The starting design is a 125-residue nanobody (VHH) directed at an EcsC family protein from Planctomycetota, whose sequence here may be just one domain. It sits with all three CDR loops against the end of a target helix and the loop that follows. Nothing here is measured in a binding experiment: structures and outcomes alike are computed predictions.

Target sequence: MNDESASSSSWLVHQWVIAGIISAGARFVPIPFVDEQVQKRCRRFVVQQTLVAHRSSLTSEDLASFYSTDSGCLGGCLGMVVRAPLKLLLFPIRKIVTIFTSVRGVPLEIMRTVLIGRTLDRYLETGWLSKTTLKEDGLPSRAMQMRTAFEIAYAQMDWRTLRAAMSDALGTVDQWKAAAVSGAQKVFAHNEEAVEQTESIPAIEASANKVQSVLKRSETLALFAEFDHRFDEAIQDLRKNVHP

Starting nanobody: QVQLQESGGGLVQAGGSLRLSCAASGRTYEIFPMGWFRQAPGKEREFVATISLDGEKTYYTDSVKGRFTISRDNAKNTVYLQMNSLKPDDTAVYYCAAPRGATYFYYRPEEYDYWGQGTQVTVSS

The predicted pose of the binder on its target:
């Protein structure tokens, strides 16, 4: 058995899940814009941990457009619109934004955070992402290509069964919501490094274990394989339609 | 569509060397790792080696470590397998393969969608 099959180690996945729980918990903090700031910091933490696991020379700043939380994608999507095929523009980005404004979005925020880490991990393993290859003549940056492909693939998925499974799993952990709010406040007060410190909160750790067990189910793995396939196709479509 | 064509196989005496080439043609995919597999008569296809796009990550099955070297030339869309110190047990049809997407399981043939026709390597005693 090849040790590389464990490069997304159980530890790294656990870190992604913790960040996802904290990010989702920020939705319950009753202070304007806290959720956006915590979400941004949680995504940066995920990217940073994944880059460290690969010993990459990239920084989280190099990949900012991939995991950005800016609504409407104005800074990045406008660049993709200029260079992307028009059929990608028919995608209803509005559906993705709407998901983040509802209570039903908690499991989906966890899933999105985990998928950001997982997708970056896959593409770092291929060798496609390096300091010298991020910018390409005649194409958007590779970080932005990944952002566009992510949004396309994510919006094409039927997440209903996984959302229900994650809601059920979180519901088995007493006070997970209060713990996630506490963790979100800690991240807001400090920075993304505080995400690591929330692991010491027992309800966060219990929630992460429950979510991680859901992520290991065969039906979840099949959904992630479908997402991966759609993501990889979107990347290829973006690249073949810009230059022959 | 990616098309893969192997070359460089043949008959060699034990202890000898061969260099296999795998040229990709058509629209070249620049995103995903490429690998070498082999199939001896009466056996299942087995993983030999894989290389990441930037050449920085290489993986080998245990029986070829230290003897085989995988490399790539992205300007020519070609992957190479340098095979030194060949043994009769290395006799097989060697296949070049490319996955359709990014995968963690480089050693599994089912993760690869594009295959060459194979090139015969025969190592005599």
């Amino acid at each position: 058995m090849n040790d590389e099959s464990a490069s997304s180690s159980s530890w790294l996945v656990h870190q992604w899940v913790i960040a996802g729980i904290i990010s989702a918990g920020a939705r319950f903090v009753p202070i304007p814009f806290v959720d956006e700031q915590v979400q941004k910091r949680c995504r940066r933490f995920v990217v940073q941990q994944t880059l460290v696991a690969h010993r990459s020379s990239l920084t989280s700043e190099d990949l900012a457009s991939f995991y950005s939380t800016d609504s409407g994608c104005l800074g990045g999507c406008l660049g993709m619109v200029v260079r992307a095929p028009l059929k990608l523009l028919l995608f209803p980005i509005r559906k993705i934004v709407t998901i983040f404004t509802s209570v039903r979005g908690v499991p989906l925020e966890i899933m999105r955070t985990v998928l950001i880490g997982r997708t970056l991990d896959r593409y770092l393993e291929t060798g496609w992402l390096s300091k010298t290859t991020l910018k390409e003549d005649g194409l958007p940056s590779r970080a932005m290509q990944m952002r566009t492909a992510f949004e396309i693939a994510y919006a094409q998925m039927d997440w209903r069964t996984l959302r229900a499974a994650m809601s059920d799993a979180l519901g088995t952990v007493d006070q997970w919501k209060a713990a996630a709010v506490s963790g979100a406040q800690k991240v807001f007060a400090h920075n993304e490094e505080a995400v690591e410190q929330t692991e010491s909160i027992p309800a966060i750790e219990a929630s992460a274990n429950k979510v991680q067990s859901v992520l290991k189910r065969s039906e979840t793995l099949a959904l992630f394989a479908e997402f991966d396939h759609r993501f990889d196709e979107a990347i290829q479509d973006l690249r073949k339609n810009v230059h022959p | 569509q990616v098309q893969l064509q192997e070359s460089g196989g043949g008959l060699v005496q034990a202890g000898g060397s061969l260099r296999l080439s795998c040229a990709a043609s058509g629209r070249t995919y620049e995103i995903f790792p490429m690998g070498w597999f082999r199939q001896a008569p009466g056996k299942e296809r087995e993983f030999v080696a894989t290389i990441s796009l930037d050449g920085e990550k290489t993986y080998y099955t245990d029986s070829v470590k230290g003897r085989f070297t995988i490399s790539r030339d992205n300007a020519k869309n070609t992957v190479y397998l340098q095979m030194n110190s060949l043994k009769p047990d290395d006799t097989a049809v060697y296949y070049c393969a490319a996955p359709r997407g990014a995968t963690y399981f480089y050693y599994r043939p089912e993760e690869y969608d594009y295959w060459g026709q194979g090139t015969q390597v025969t190592v005599s005693s």

Residues are numbered sequentially along each chain, without an antibody numbering scheme. In CDR1, Ile31, Phe32 and Pro33 cover target Tyr123, Thr126 and Trp128. In CDR2, Leu53 makes a backbone-to-backbone hydrogen bond with target Thr126, Asp54 rests on target Gly127, and Lys57 and Tyr59 meet target Glu125. CDR3 lays Ala102 and Tyr104 along target Asp121 to Tyr123, while Arg100 reaches target Gln236 and Tyr107 touches the target's N-terminus. Each variant is built on the best design so far, called the baseline, and compared with it.

The annotation for Pro99Leu, in CDR3, is affinity-enhancing by prediction. Neither proline nor leucine keeps a steady contact with the target, and the one new encounter, binder Arg27 near target Lys240, pairs like charges. The contacts therefore do not explain the gain, though replacing proline may let the loop settle differently. Leu99 joins the baseline.

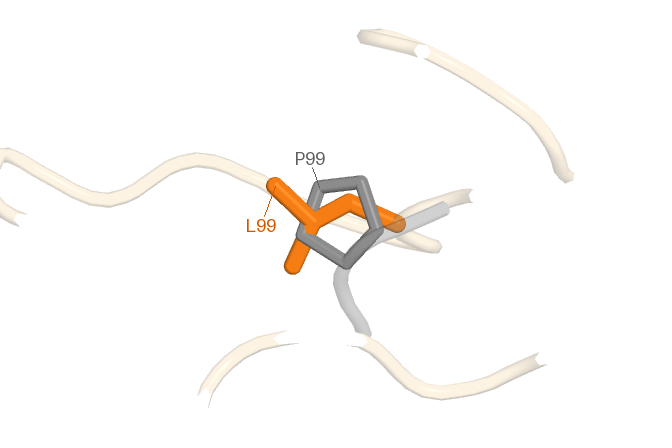
Pro99Leu has no target residue near enough to draw; in the close-ups, old side chains are gray, new ones orange and target residues blue. The close-ups each come from a single predicted structure, whose polar contacts are dashed; the text counts only contacts that most of the models share.

With Glu30His/Lys57Gln/Tyr104His, predicted affinity falls sharply, and the nanobody cannot be placed with confidence. In the baseline, Glu30 in CDR1 hydrogen-bonds through its backbone to target Gln236, Lys57 lies against target Glu125, and Tyr104 hydrogen-bonds to target Ser8 and Asp121. All three loops change at once, so no single edit can be blamed. The baseline stays.

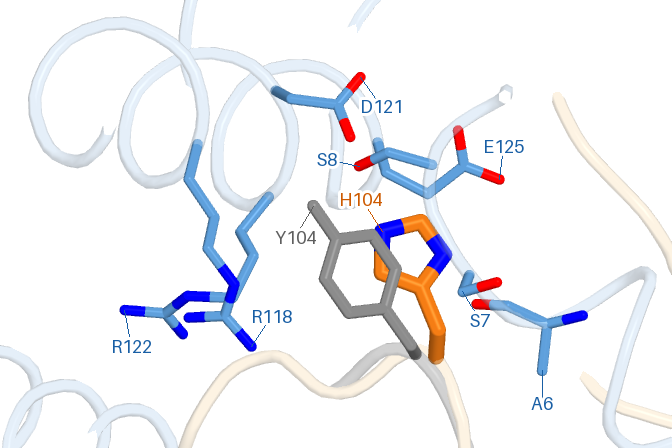
Tyr104His, laid onto the baseline pose, with target Ser8, Asp121, Arg122 and Glu125.

Relative to the baseline, Asp54Thr/Tyr104His greatly lowers predicted affinity, again leaving no reliable pose. The edits replace the aspartate on target Gly127 and the tyrosine that lies across target Ala6, Arg118 and Arg122. The shorter histidine may not reach the tyrosine's partners, but it has only appeared alongside other edits. Neither edit is kept.

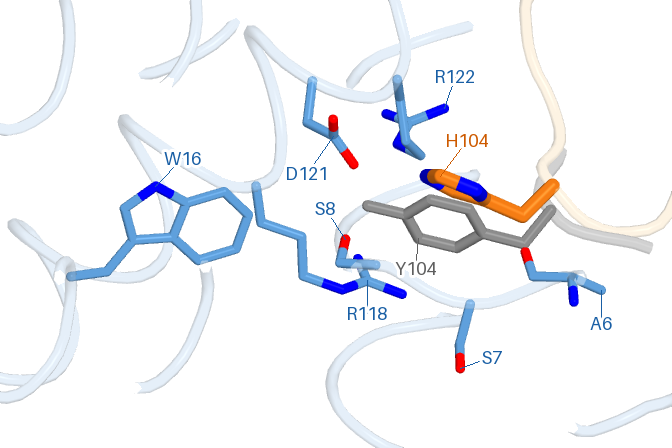
Tyr104His, laid onto the baseline pose, with target Ala6, Ser8, Arg118 and Asp121.

Lys57Glu is annotated as strongly affinity-reducing in the prediction, and its binding position is uncertain. This single CDR2 edit reverses a charge right beside target Glu125. Repulsion between two carboxylates is the likely cause, and Lys57 remains.

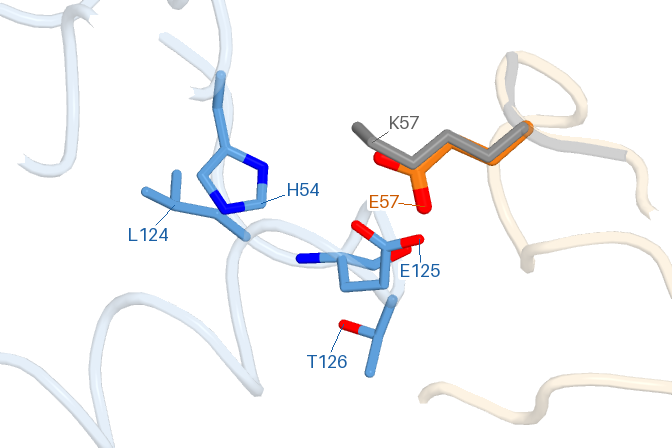
Lys57Glu, laid onto the baseline pose, with target His54, Leu124, Glu125 and Thr126.

With Ser52Gly/Tyr104Arg/Tyr107Phe, modelled affinity drops steeply, and no dependable complex emerges. Glycine removes the CDR2 side chain that touches target Thr126, arginine replaces the ring at 104, and phenylalanine lacks the hydroxyl that Tyr107 offers target Asp3. These effects cannot be separated here, and the variant is set aside.

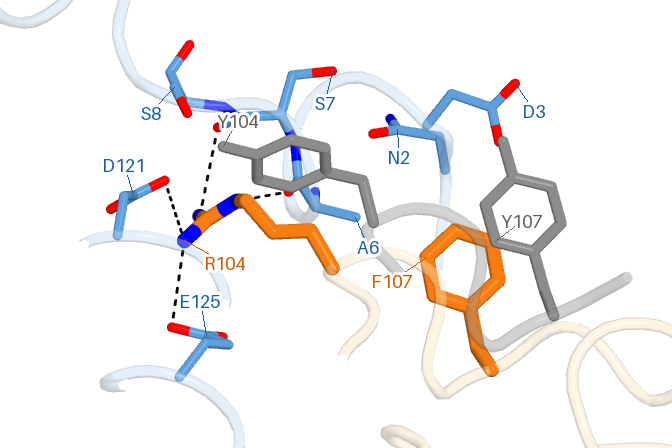
Tyr104Arg and Tyr107Phe, with target Asn2, Asp3, Asp121 and Glu125.

Against the baseline, Arg100Tyr/Gly101Glu/Tyr107Arg lowers expected affinity by a wide margin, with no trustworthy pose. Tyrosine cannot reproduce the salt bridge from Arg100 to target Glu233. Glutamate adds bulk and negative charge where Gly101 just brushes target Tyr123, Thr126 and Asp232, and arginine replaces the ring on target Met1. Any of these CDR3 edits could contribute, and none is carried forward.

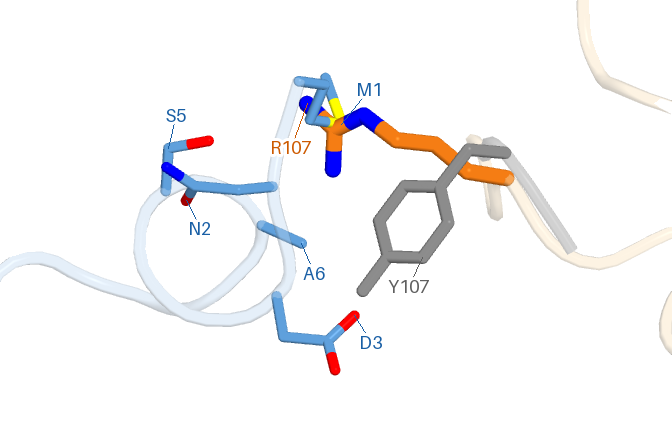
Tyr107Arg, laid onto the baseline pose, with target Met1, Asn2, Asp3 and Ala6.

For Tyr59Arg/Tyr106Phe, the predicted annotation is affinity-enhancing. At 59 in CDR2, a hydrogen bond to target Glu125 becomes a salt bridge. In CDR3, Phe106 only grazes target Asp3, and both it and Tyr107 give up contact with target Met1. The new charge pair is a plausible source of the gain, although it is not tested alone. Both edits enter the baseline.

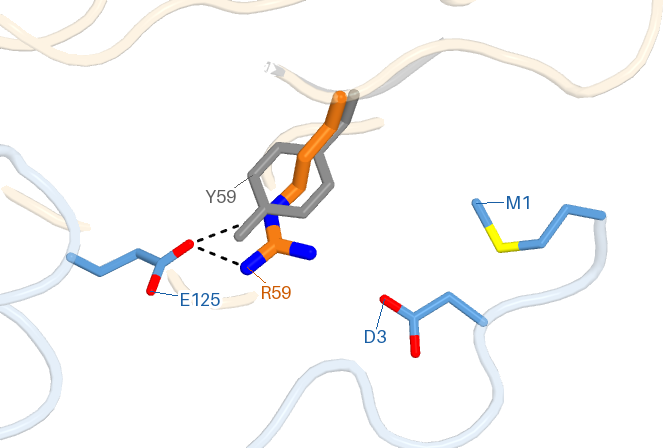
Tyr59Arg, with target Met1, Asp3 and Glu125.

With Tyr104Arg alone, predicted affinity rises. Tyrosine hydrogen-bonds to target Ser8 and Asp121, whereas arginine forms salt bridges with both Asp121 and Glu125 and still lies against target Arg122. The two acids sit about one helical turn apart, which seems to suit a long cationic side chain. The earlier loss involving this edit may therefore reflect its companion edits or the different baseline. Arg104 is kept.

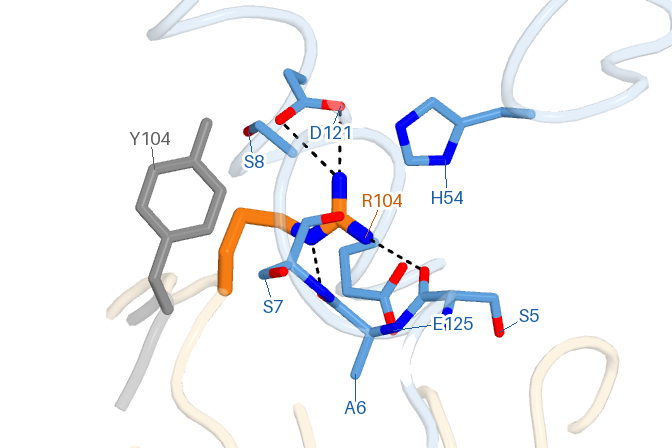
Tyr104Arg, with target Ala6, Ser7, Asp121 and Glu125.

Compared with this baseline, Phe32Leu/Ser52Gly/Arg104Tyr sharply lowers predicted affinity, and the pose becomes unreliable. The variant gives up the Arg104 salt bridges, the Ser52 side chain on target Thr126, and the Phe32 ring that spans target Tyr123, Thr126 and Trp128. Ser52Gly has now appeared in two large losses, which makes it suspect without proving it responsible. The baseline is unchanged.

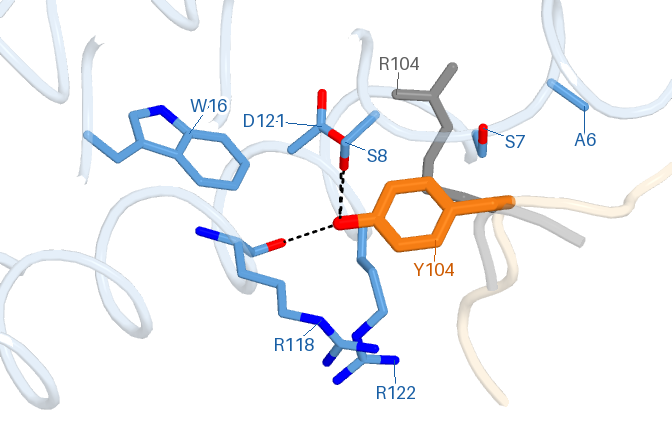
Arg104Tyr, with target Ser8, Arg118, Asp121 and Arg122.

Arg59Leu is marked as strongly affinity-reducing in the model. The salt bridge to target Glu125 disappears, and leucine makes only a glancing contact with target Ser5. Binder Lys57 gains a salt bridge to Glu125 and a hydrogen bond to the backbone of target Leu124, and Phe106 comes to rest on Glu125, but these apparently do not compensate. Position 59 seems to need a polar partner for the carboxylate, so arginine stays.

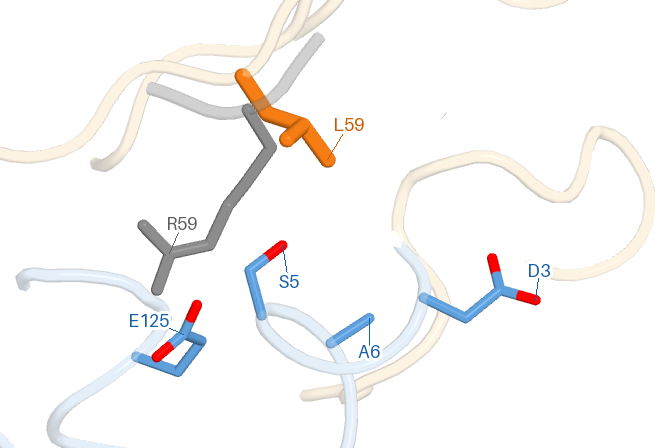
Arg59Leu, with target Asp3, Ser5, Ala6 and Glu125.

With Ala102Val, computed affinity falls steeply, and the model finds no convincing placement. Ala102 in CDR3 lies against target Arg122 and Tyr123 and makes a backbone hydrogen bond to Arg122. That close approach probably leaves no room for two more methyl groups. Alanine is retained.

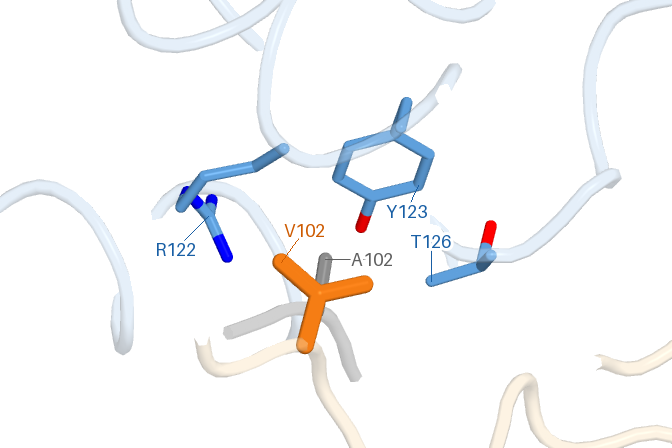
Ala102Val, with target Arg122, Tyr123 and Thr126.

Set against the baseline, Thr58Lys/Arg59His/Phe105Tyr raises predicted affinity. His59 trades the salt bridge to target Glu125 for a hydrogen bond, suggesting that a polar contact here can serve without a full charge. Position 58 in CDR2 makes no lasting contact before or after, and Tyr105 in CDR3 gains only a light touch on target Ala6. The contacts do not show why the combination is favored. All three edits join the baseline.

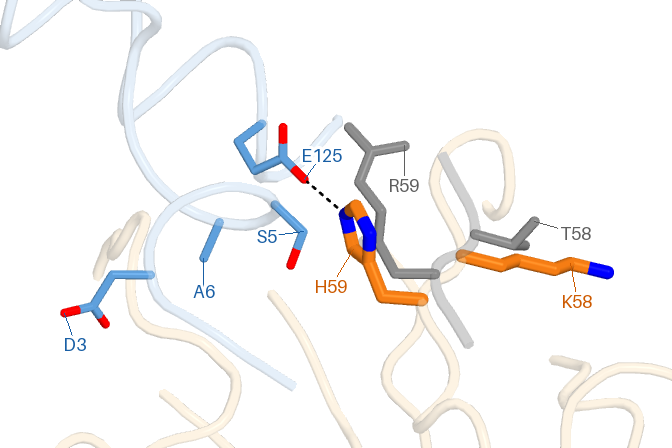
Arg59His and Thr58Lys, with target Asp3, Ser5, Ala6 and Glu125.

The annotation for Leu53Val is affinity-reducing, as modelled. The backbone hydrogen bond to target Thr126 survives, but the shorter side chain no longer reaches target Trp128. CDR1 contacts also shift: Ile31 picks up target Trp128, Ile235 and Gln236, while Tyr29 loses target His243 and Glu30 loses Gln236. Leucine's reach appears to matter, and it stays.

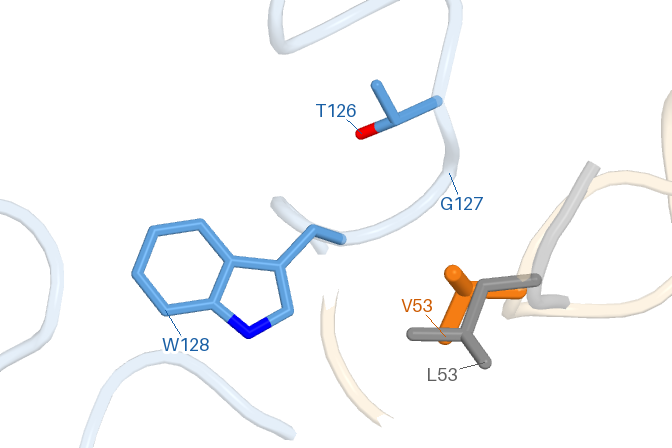
Leu53Val, with target Thr126, Gly127 and Trp128.

With Arg104Trp/Tyr105Phe, predicted affinity falls. Tryptophan lies against target Arg118, Asp121 and Arg122 and hydrogen-bonds to Asp121, but both salt bridges are gone. Phe105 loses the faint contact with target Ala6, and binder Tyr29 gains one with target Lys240. The missing charge is the likelier cause, in line with the earlier gain from Tyr104Arg alone. Neither edit is adopted.

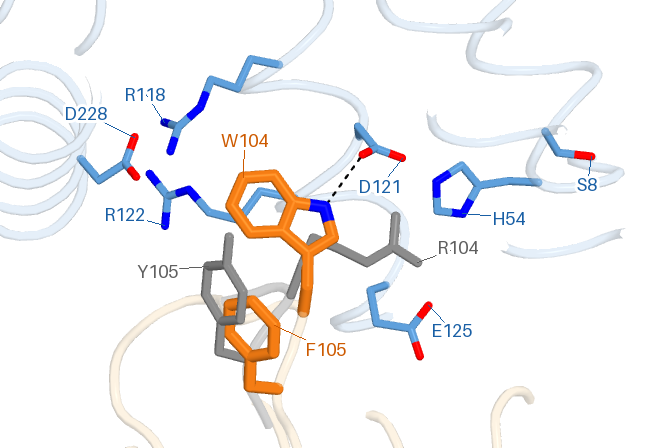
Arg104Trp and Tyr105Phe, with target Arg118, Asp121, Arg122 and Glu125.

Relative to the baseline, Ala102Met greatly lowers expected affinity and leaves the pose in doubt. Methionine is flexible and unbranched, yet it shares valine's outcome at the spot where alanine meets target Arg122 and Tyr123. Together, the two variants point to size as the limit. Ala102 remains.

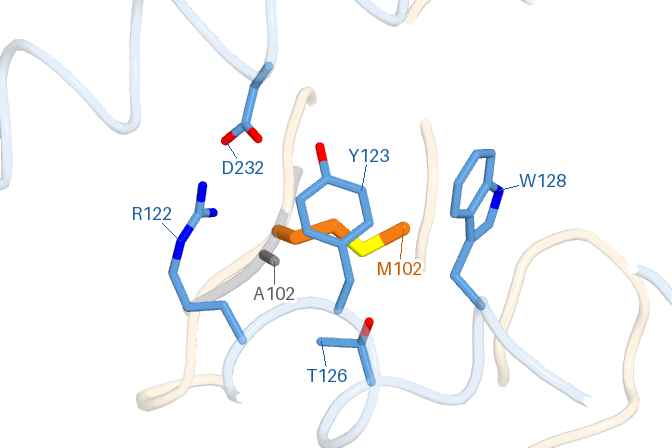
Ala102Met, with target Arg122, Tyr123, Thr126, Trp128 and Asp232.

For Leu53His, the predicted annotation is affinity-reducing. Like valine, histidine preserves the backbone hydrogen bond to target Thr126 and loses the contact with target Trp128. A flat, polar ring presumably fits this spot less well than leucine's branched hydrocarbon tip, so leucine is kept.

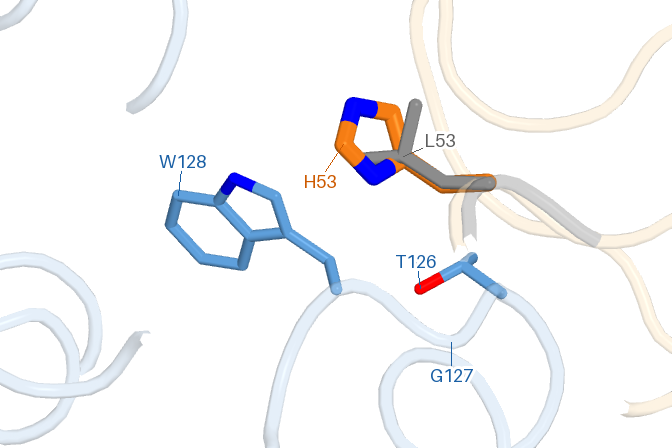
Leu53His, with target Thr126, Gly127 and Trp128.

With Asp54His, modelled affinity falls a long way. Aspartate rests on target Gly127, whereas histidine scarcely reaches it. So small a contact change does not account for so large a loss, though aspartate may also help shape the CDR2 turn. The edit is not carried forward.

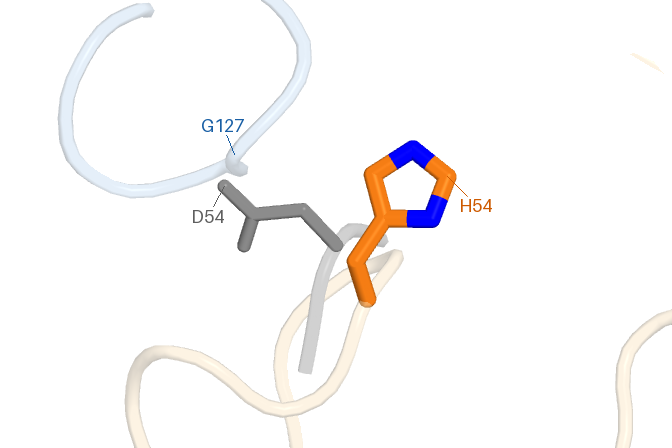
Asp54His, with target Gly127.

The best design overall is thus the one reached with Thr58Lys/Arg59His/Phe105Tyr. Relative to the start, it carries Thr58Lys/Tyr59His/Pro99Leu/Tyr104Arg/Phe105Tyr/Tyr106Phe. It is predicted to bind far better than the starting nanobody, and its interface is modelled with confidence.

Final nanobody: QVQLQESGGGLVQAGGSLRLSCAASGRTYEIFPMGWFRQAPGKEREFVATISLDGEKKHYTDSVKGRFTISRDNAKNTVYLQMNSLKPDDTAVYYCAALRGATRYFYRPEEYDYWGQGTQVTVSS

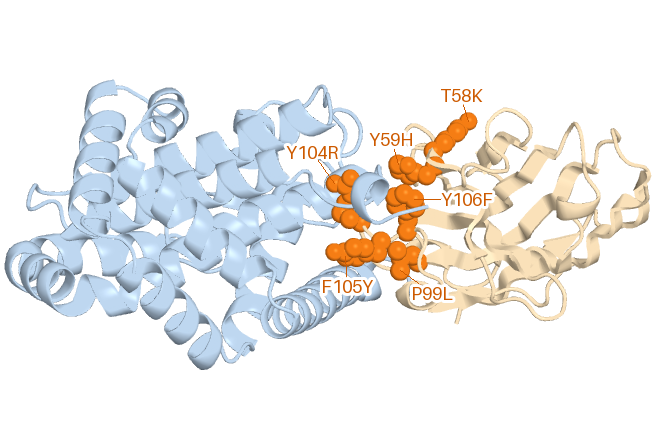
The whole final complex, with the target in pale blue, the binder in pale orange and side chains that differ from the start as orange spheres.

The predictions favor a binder that meets the target's acidic pair, Asp121 and Glu125, with positive or hydrogen-bonding side chains. That means arginine at binder position 104 to bridge both, lysine at 57, and a polar partner for Glu125 at 59, such as histidine or arginine. Beside these, they favor close shape matching: a small alanine at 102 against target Arg122 and Tyr123, leucine at 53 to reach target Trp128, and aspartate at 54 over target Gly127.

The modelled interface also rests on Phe32 across target Tyr123, Thr126 and Trp128, on Ser52 against Thr126, and on Arg100 at target Glu233 and Gln236, although none of these is tested alone. Leucine at 99 is favored despite having no steady contact. The changes the predictions advise against are a negative charge at 57, a nonpolar side chain at 59, added bulk at 102, valine or histidine at 53, histidine at 54, and trading the charge at 104 for an aromatic ring.